Side-chain replacements in a nanobody directed at a Rhodobacterales receiver domain

The target is a response regulator receiver domain-containing protein from Rhodobacterales. Its site comprises one face of a helix near the N-terminus and a loop near the C-terminus. The binder is a 124-residue nanobody, numbered sequentially rather than by an antibody scheme. All structures and changes in binding are computed predictions, unconfirmed by measurement.

Target sequence: MIRLLHVEDDLDILEITLMALGISGEFEIKQCSSPEDALREVEQFGPDVLLLDLMMPGMSGDILLGKLRTIPSLATTTAIFMTARAQPHEIEALISKGAKDVIVKPFDALTLGDQVKAIFERA

Starting nanobody: QVQLVESGGSLVQPGGSLRLSCAASGRAAFILSTGWFRQAPGKEREFVAAIRFPRDRINYADSAKGRFTLSRDNTKNTVYLQMNSLKPDDTAVYYCAAQTTLASLREPEKYAYWGQGTQVTVSS

Predicted complex (target, then binder):
């Protein structure tokens, strides 16, 4: 199955994301409520996909991705940002920082799993 | 995707009670919120009550507080609106609606899925 590390500080979004991604049975999901926990736990988990909230207290998702990319096993791991910022220039900036794609909040629970899978499988 | 069917609408006398049901099917496991709205002739569709899953956070319109109670079965696929102390002003078509996006509970335009409605008439 697809091993997904989800990093998000909002407990409601953590809970809804776990529910939405869990229904299909296609994902093995690890959630961290802070960037610091993610840095501590990521190598043991070995994710195929990083699903990173952009706006978090203390460390933004883009800074977290930069730190994660210093870990050799994560150098090319699929990274997806979750953001409320939907302007094309903002999305393009996140892609240039090493994300494969962006998911705009609020997301649809019905389609979230298919979105993540499509991004991961894209050549 | 998600289908919703309301039931339980009827004619009742003032002071009476009714229980409405909203049954969800299809991809109902993805529902984040179920809400009840109502529309009287010549009026806009108005919020009555809604529940957000999985913690069952419930929000009532002021007109519903103390008289109406929202609940659900164990599967969350059926949501109930118990309506007590009914008044002629409660006469309307009652609609259930569902969200699969985390959005405001009170705004009908934030709900993507709607039932066909059930008529409630409160008259002597």
């Amino acid at each position: 199955m697809i091993r997904l590390l989800h990093v998000e500080d909002d407990l409601d979004i953590l809970e809804i994301t776990l529910m939405a991604l869990g229904i299909s049975g296609e994902f093995e999901i690890k959630q961290c409520s802070s960037p610091e926990d993610a840095l501590r736990e990521v190598e043991q988990f070995g994710p195929d996909v990083l699903l990173l909230d952009l706006m978090m207290p203390g460390m933004s998702g883009d800074i977290l991705l930069g730190k994660l990319r210093t870990i050799p096993s994560l150098a090319t791991t699929t990274a997806i940002f979750m953001t409320a910022r939907a302007q094309p220039h903002e999305i393009e900036a996140l892609i240039s920082k090493g994300a494969k794609d962006v998911i705009v909040k609020p997301f649809d629970a019905l389609t979230l799993g298919d979105q993540v899978k499509a991004i991961f499988e894209r050549a | 995707q998600v289908q919703l069917v309301e039931s339980g609408g009827s004619l009742v006398q003032p002071g009476g009670s009714l229980r409405l049901s909203c049954a969800a099917s299809g991809r109902a496991a993805f529902i984040l919120s179920t809400g009840w709205f109502r529309q009287a002739p010549g009026k806009e569709r108005e919020f009555v009550a809604a529940i957000r899953f999985p913690r069952d956070r419930i929000n009532y319109a002021d007109s519903a507080k103390g008289r109406f109670t929202l609940s659900r079965d164990n599967t969350k696929n059926t949501v109930y609106l118990q309506m007590n102390s009914l008044k002629p002003d409660d006469t309307a078509v009652y609609y259930c609606a569902a969200q699969t996006t985390l959005a405001s509970l009170r705004e009908p335009e934030k709900y993507a899925y709607w039932g066909q409605g059930t008529q409630v008439t409160v008259s002597s």

The target helix presents acidic Asp12 and Glu15 followed by hydrophobic Ile16, Met19, Ala20 and Ile23, and the loop runs from Pro106 to Leu110. Each design is made from, and compared with, the baseline, meaning the best sequence so far. Replacements are always in the nanobody.

Once Arg27→Lys in CDR1 and Thr100→Lys in CDR3 are in the sequence, predicted affinity is far lower. Both original residues lie against target Leu110, and Thr100 also hydrogen-bonds to target Asp108 and pairs its backbone with that of Ala109. The variant has no reliably modelled complex. A long lysine may fit poorly in place of the compact threonine, but this design cannot separate the two replacements.

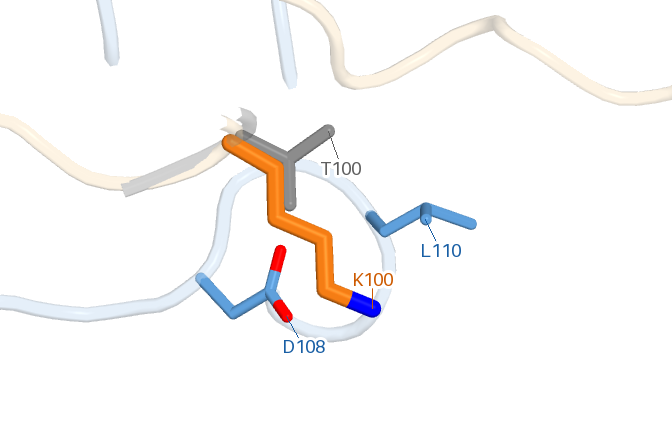
Thr100→Lys near target Asp108 and Leu110, with the variant laid onto the earlier pose; in the close-ups, old side chains are gray, new ones orange and target residues blue. Dashes in these pictures mark polar contacts in a single prediction; the text goes by what most predictions agree on, which may be fewer bonds.

Predicted binding after Phe30→Leu in CDR1 is much weaker. The phenylalanine touches target Ile23, Ala109 and Leu110, spanning helix and loop, whereas the leucine variant finds no dependable placement. Hydrophobicity alone appears insufficient, and the size and flat shape of the ring probably matter.

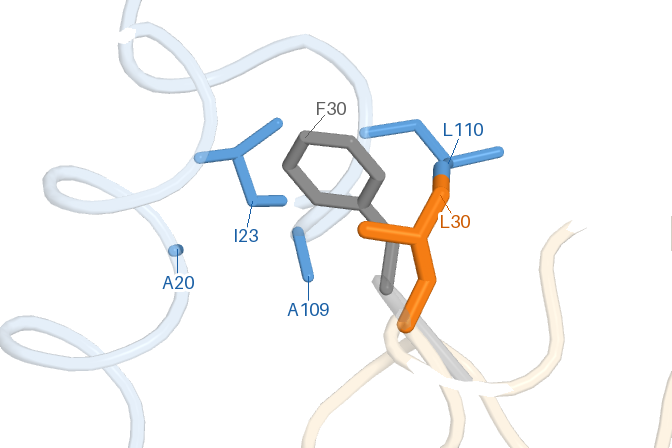
Phe30→Leu with target Ala20, Ile23, Ala109 and Leu110.

For Arg55→Asn in CDR2 with Thr101→His in CDR3, the prediction is a large decline from the baseline. Arg55 forms a salt bridge with target Glu15, and Thr101 rests on target Pro106. The new complex is too uncertain to interpret. Losing the charge pair is a plausible cause, although the bulkier histidine may contribute.

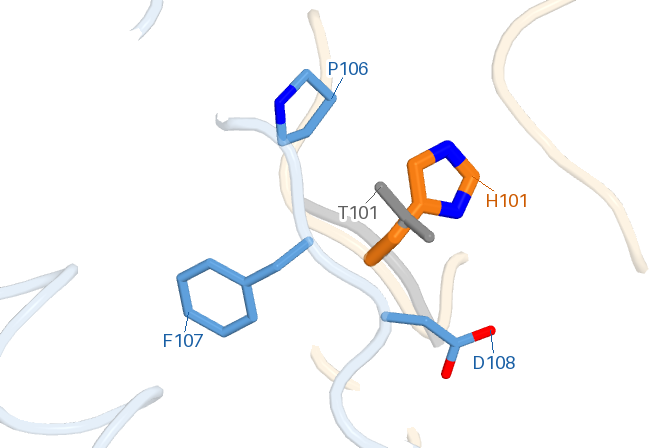
Thr101→His with target Pro106, Phe107 and Asp108.

On its own, Arg27→Lys is predicted to help binding, and this design becomes the baseline. Lysine keeps the positive charge and lies against target Leu110 just as arginine does, so the contacts do not explain the gain. The result does point to Thr100→Lys as the damaging member of the first pair.

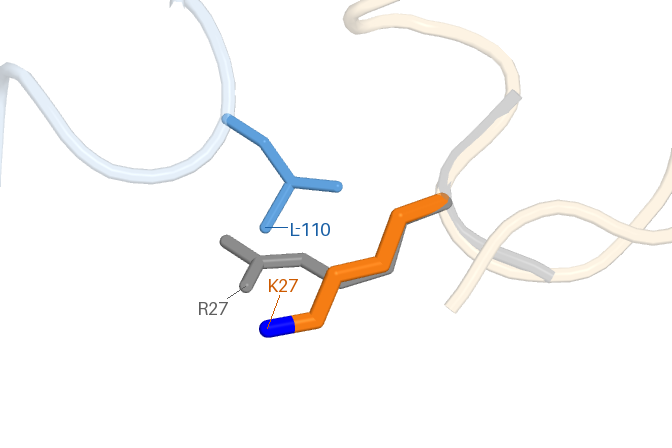
Arg27→Lys beside target Leu110.

With Ala29→Phe and Phe30→Tyr together in CDR1, expected affinity is far lower. In the baseline both positions contact target Ile23, and Phe30 also reaches Ala109 and Leu110. No convincing complex emerges for the variant. A ring in place of alanine could crowd the helix, or the tyrosine hydroxyl could sit badly on this nonpolar patch.

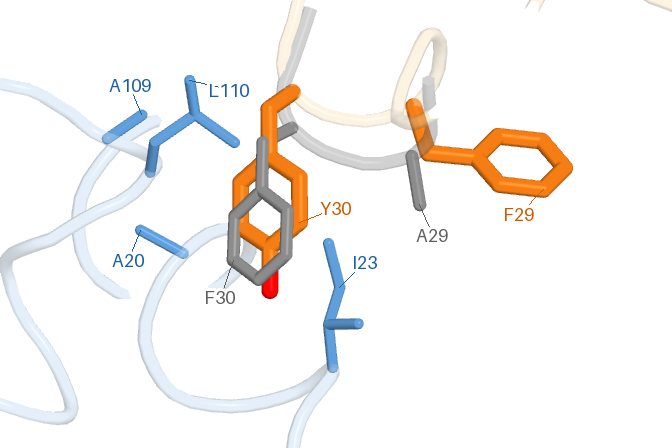
Ala29→Phe and Phe30→Tyr with target Ala20, Ile23, Ala109 and Leu110.

Modelled binding after Arg55→Asn and Arg57→His in CDR2 is much weaker. Arg55 lies along target Glu15 and forms a salt bridge with it, while Arg57 pairs with target Asp12. The variant's placement is unresolved. Asparagine is neutral, histidine largely so, and both are shorter than arginine, which probably leaves the acidic end of the helix without partners.

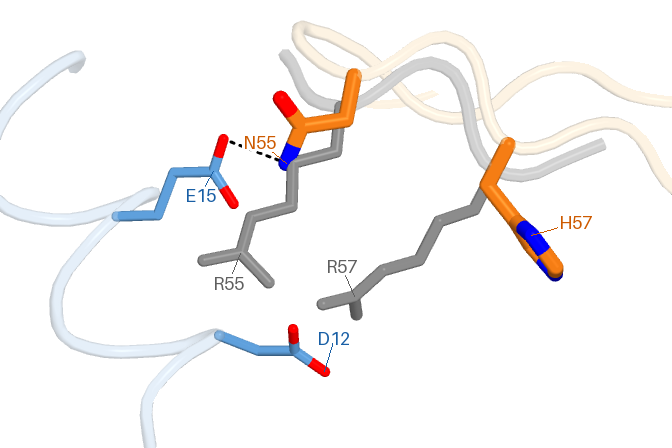
Arg55→Asn and Arg57→His with target Asp12 and Glu15.

Combining Arg55→Ala with Thr100→Ser also gives a large predicted decline, again without a trustworthy structure. Alanine cannot form the salt bridge to target Glu15. Serine retains a hydroxyl that could bond to target Asp108, but lacks the methyl group that may help threonine fit against Leu110. Either loss could be responsible.

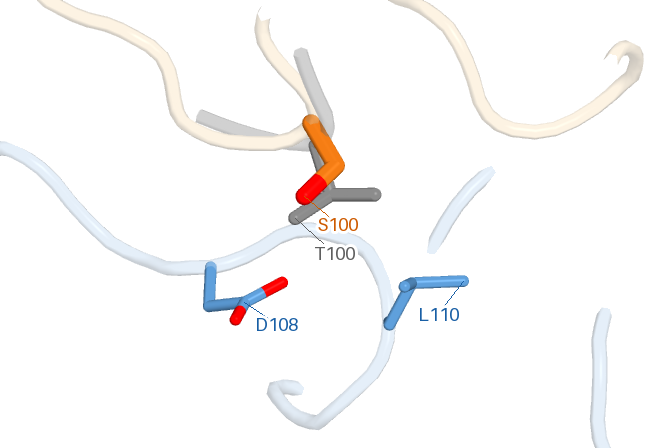
Thr100→Ser with target Asp108 and Leu110.

In the model, Lys27→Tyr with Phe30→Val seems to hurt binding severely. Both baseline residues contact target Leu110, and the variant cannot be positioned with confidence. Valine is smaller still than leucine and probably cannot span target Ile23 and the loop, although the effect of the tyrosine is not separable.

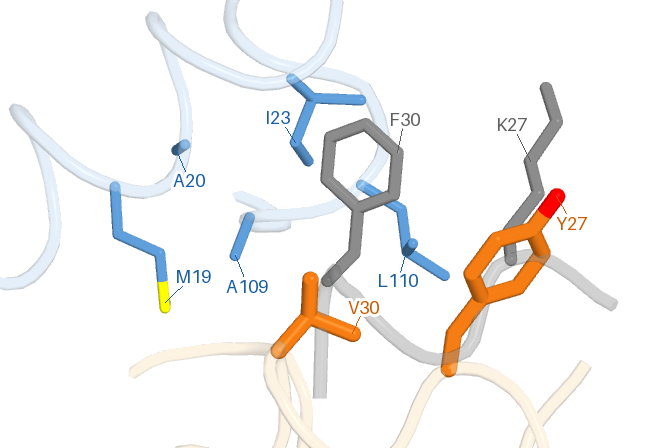
Lys27→Tyr and Phe30→Val with target Met19, Ala20, Ile23, Ala109 and Leu110.

Once Leu102→Ile is introduced in CDR3, predicted affinity is lower, though the fall is less severe than the preceding ones. Both isomers pack against target Ile16, so no lost contact accounts for the difference. Isoleucine branches closer to the backbone and may meet this surface less comfortably.

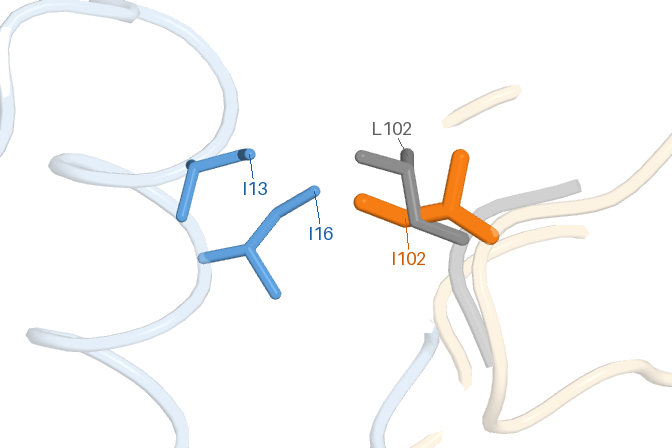
Leu102→Ile with target Ile13 and Ile16.

Computed binding after Ser33→Gly in CDR1 and Pro54→Leu in CDR2 is stronger, and both replacements are carried into the new baseline. Pro54 only grazes target Glu15, whereas Leu54 lies across Asp12, Glu15 and Ile16. Position 33 makes no persistent target contact as either residue. Elsewhere, Thr101 shifts from target Pro106 to Asp108, Arg57 loses its salt bridge to Asp12, and Arg55 no longer packs along Glu15 but forms salt bridges with both acids. Wider coverage of the helix by leucine is a reasonable explanation, yet glycine could also act through loop conformation, and neither is tested alone.

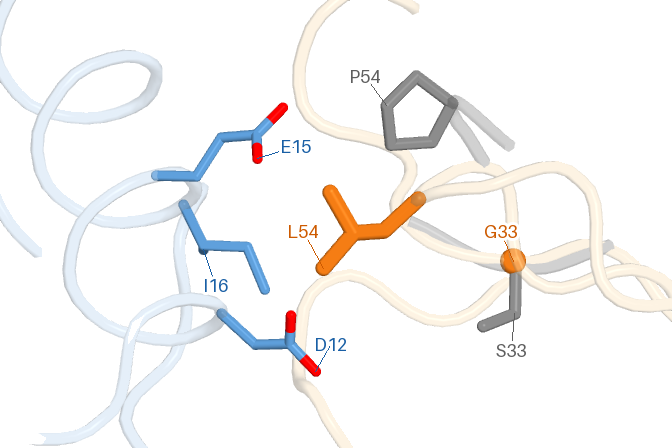
Pro54→Leu and Ser33→Gly with target Asp12, Glu15 and Ile16, the old binder laid onto the new pose.

For the reversion Lys27→Arg, the prediction shows no real departure from the baseline, which retains lysine. Either side chain rests on target Leu110. The earlier advantage of lysine therefore seems to depend on the surrounding sequence.

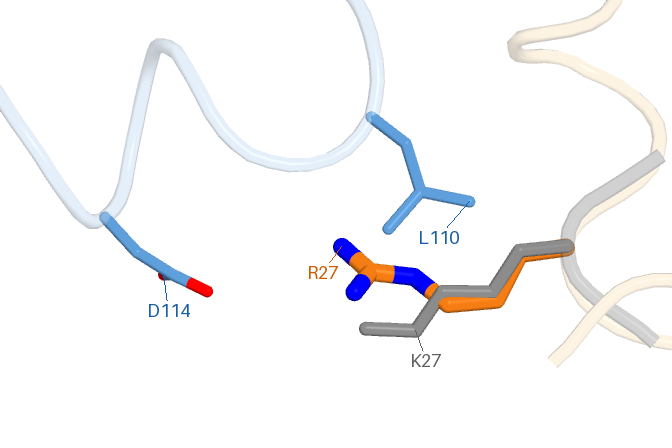
Lys27→Arg with target Leu110 and Asp114.

Thr101→Asn appears roughly neutral for predicted binding and is not retained. Threonine packs against target Asp108, while asparagine only brushes Phe107 and Asp108. Since looser contact costs little, this side chain probably contributes less than its neighbors.

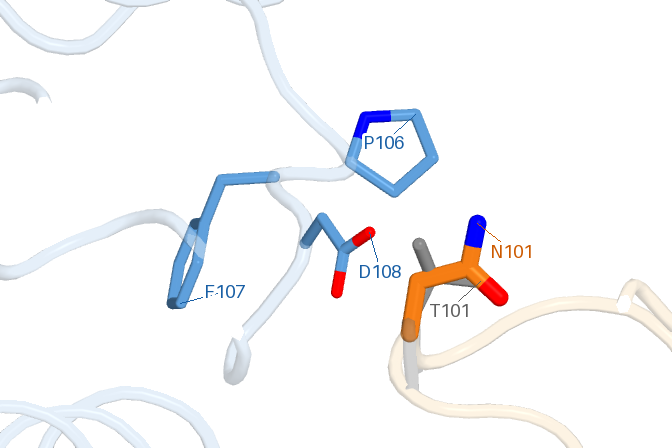
Thr101→Asn with target Pro106, Phe107 and Asp108.

With Phe30→Leu and Leu102→Tyr in place, expected affinity is far lower. In this baseline Phe30 contacts target Ala20 as well as Ile23, Ala109 and Leu110, and Leu102 sits on target Ile16. The variant yields no credible arrangement. Because Phe30→Leu alone causes a comparable drop in the starting sequence, this design says little about tyrosine at position 102.

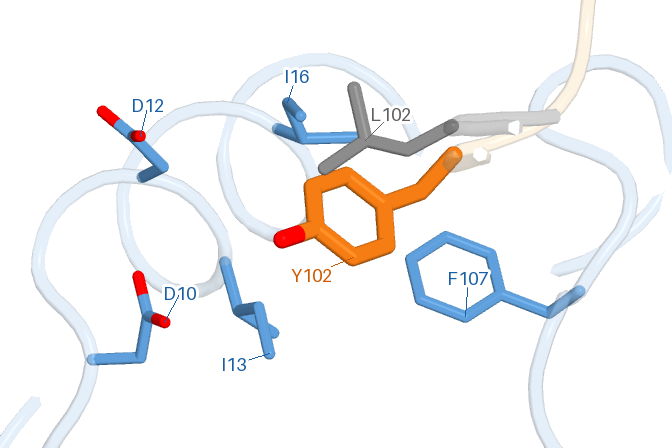
Leu102→Tyr with target Asp10, Asp12, Ile13, Ile16 and Phe107.

Predicted binding after Lys110→Arg in the nanobody's CDR3 is about the same, and the baseline stands. Neither residue maintains contact with the target, so little effect is expected from exchanging one positive side chain for another.

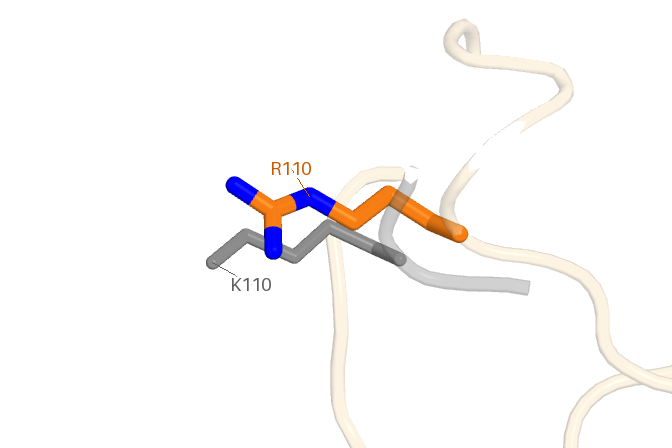
Lys110→Arg in the nanobody, with no target residue near enough to be drawn.

For Leu32→Tyr in CDR1, the calculation gives a large decline in binding. Leu32 touches target Ile16 on the helix and Ala109 on the loop, and the tyrosine variant has no well-defined bound position. The space between these nonpolar residues is probably too confined for a larger ring bearing a hydroxyl.

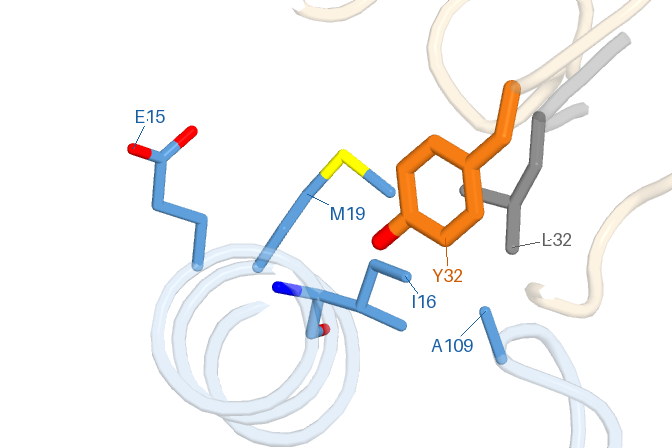
Leu32→Tyr with target Glu15, Ile16, Met19 and Ala109.

The best design overall carries Arg27→Lys, Ser33→Gly and Pro54→Leu. Its interface is modelled with confidence, and its predicted binding is far better than that of the starting nanobody.

Final nanobody: QVQLVESGGSLVQPGGSLRLSCAASGKAAFILGTGWFRQAPGKEREFVAAIRFLRDRINYADSAKGRFTLSRDNTKNTVYLQMNSLKPDDTAVYYCAAQTTLASLREPEKYAYWGQGTQVTVSS

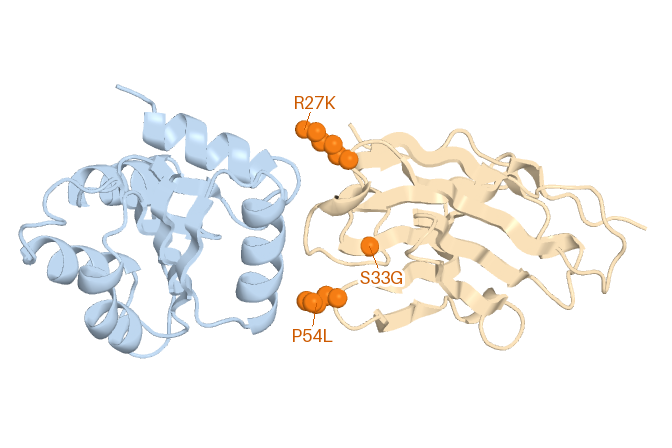
The final complex, with the target pale blue, the nanobody pale orange and side chains that differ from the start as orange spheres.

For this target, the predictions favor closely fitted nonpolar side chains between helix and loop, with polar anchors on either side. Nanobody Phe30 covers target Ala20, Ile23, Ala109 and Leu110, Leu32 bridges Ile16 and Ala109, and Leu102 is preferred to isoleucine against Ile16. At the acidic end of the helix, the favored arrangement has Leu54, introduced together with Gly33, and a long, positive Arg55 reaching target Asp12 and Glu15. At the loop, it has the small, hydroxyl-bearing Thr100 bonded to target Asp108 and Ala109. Position 27 accepts lysine or arginine, position 101 threonine or asparagine, and the salt bridge from Arg57 appears dispensable.

The predictions argue against a smaller aliphatic residue at position 30, tyrosine at 32 and, by inference, lysine at 100. Every design lacking Arg55 also fares poorly, as do those with Tyr30 or Ser100, but each carries a second replacement, so these cautions are less certain.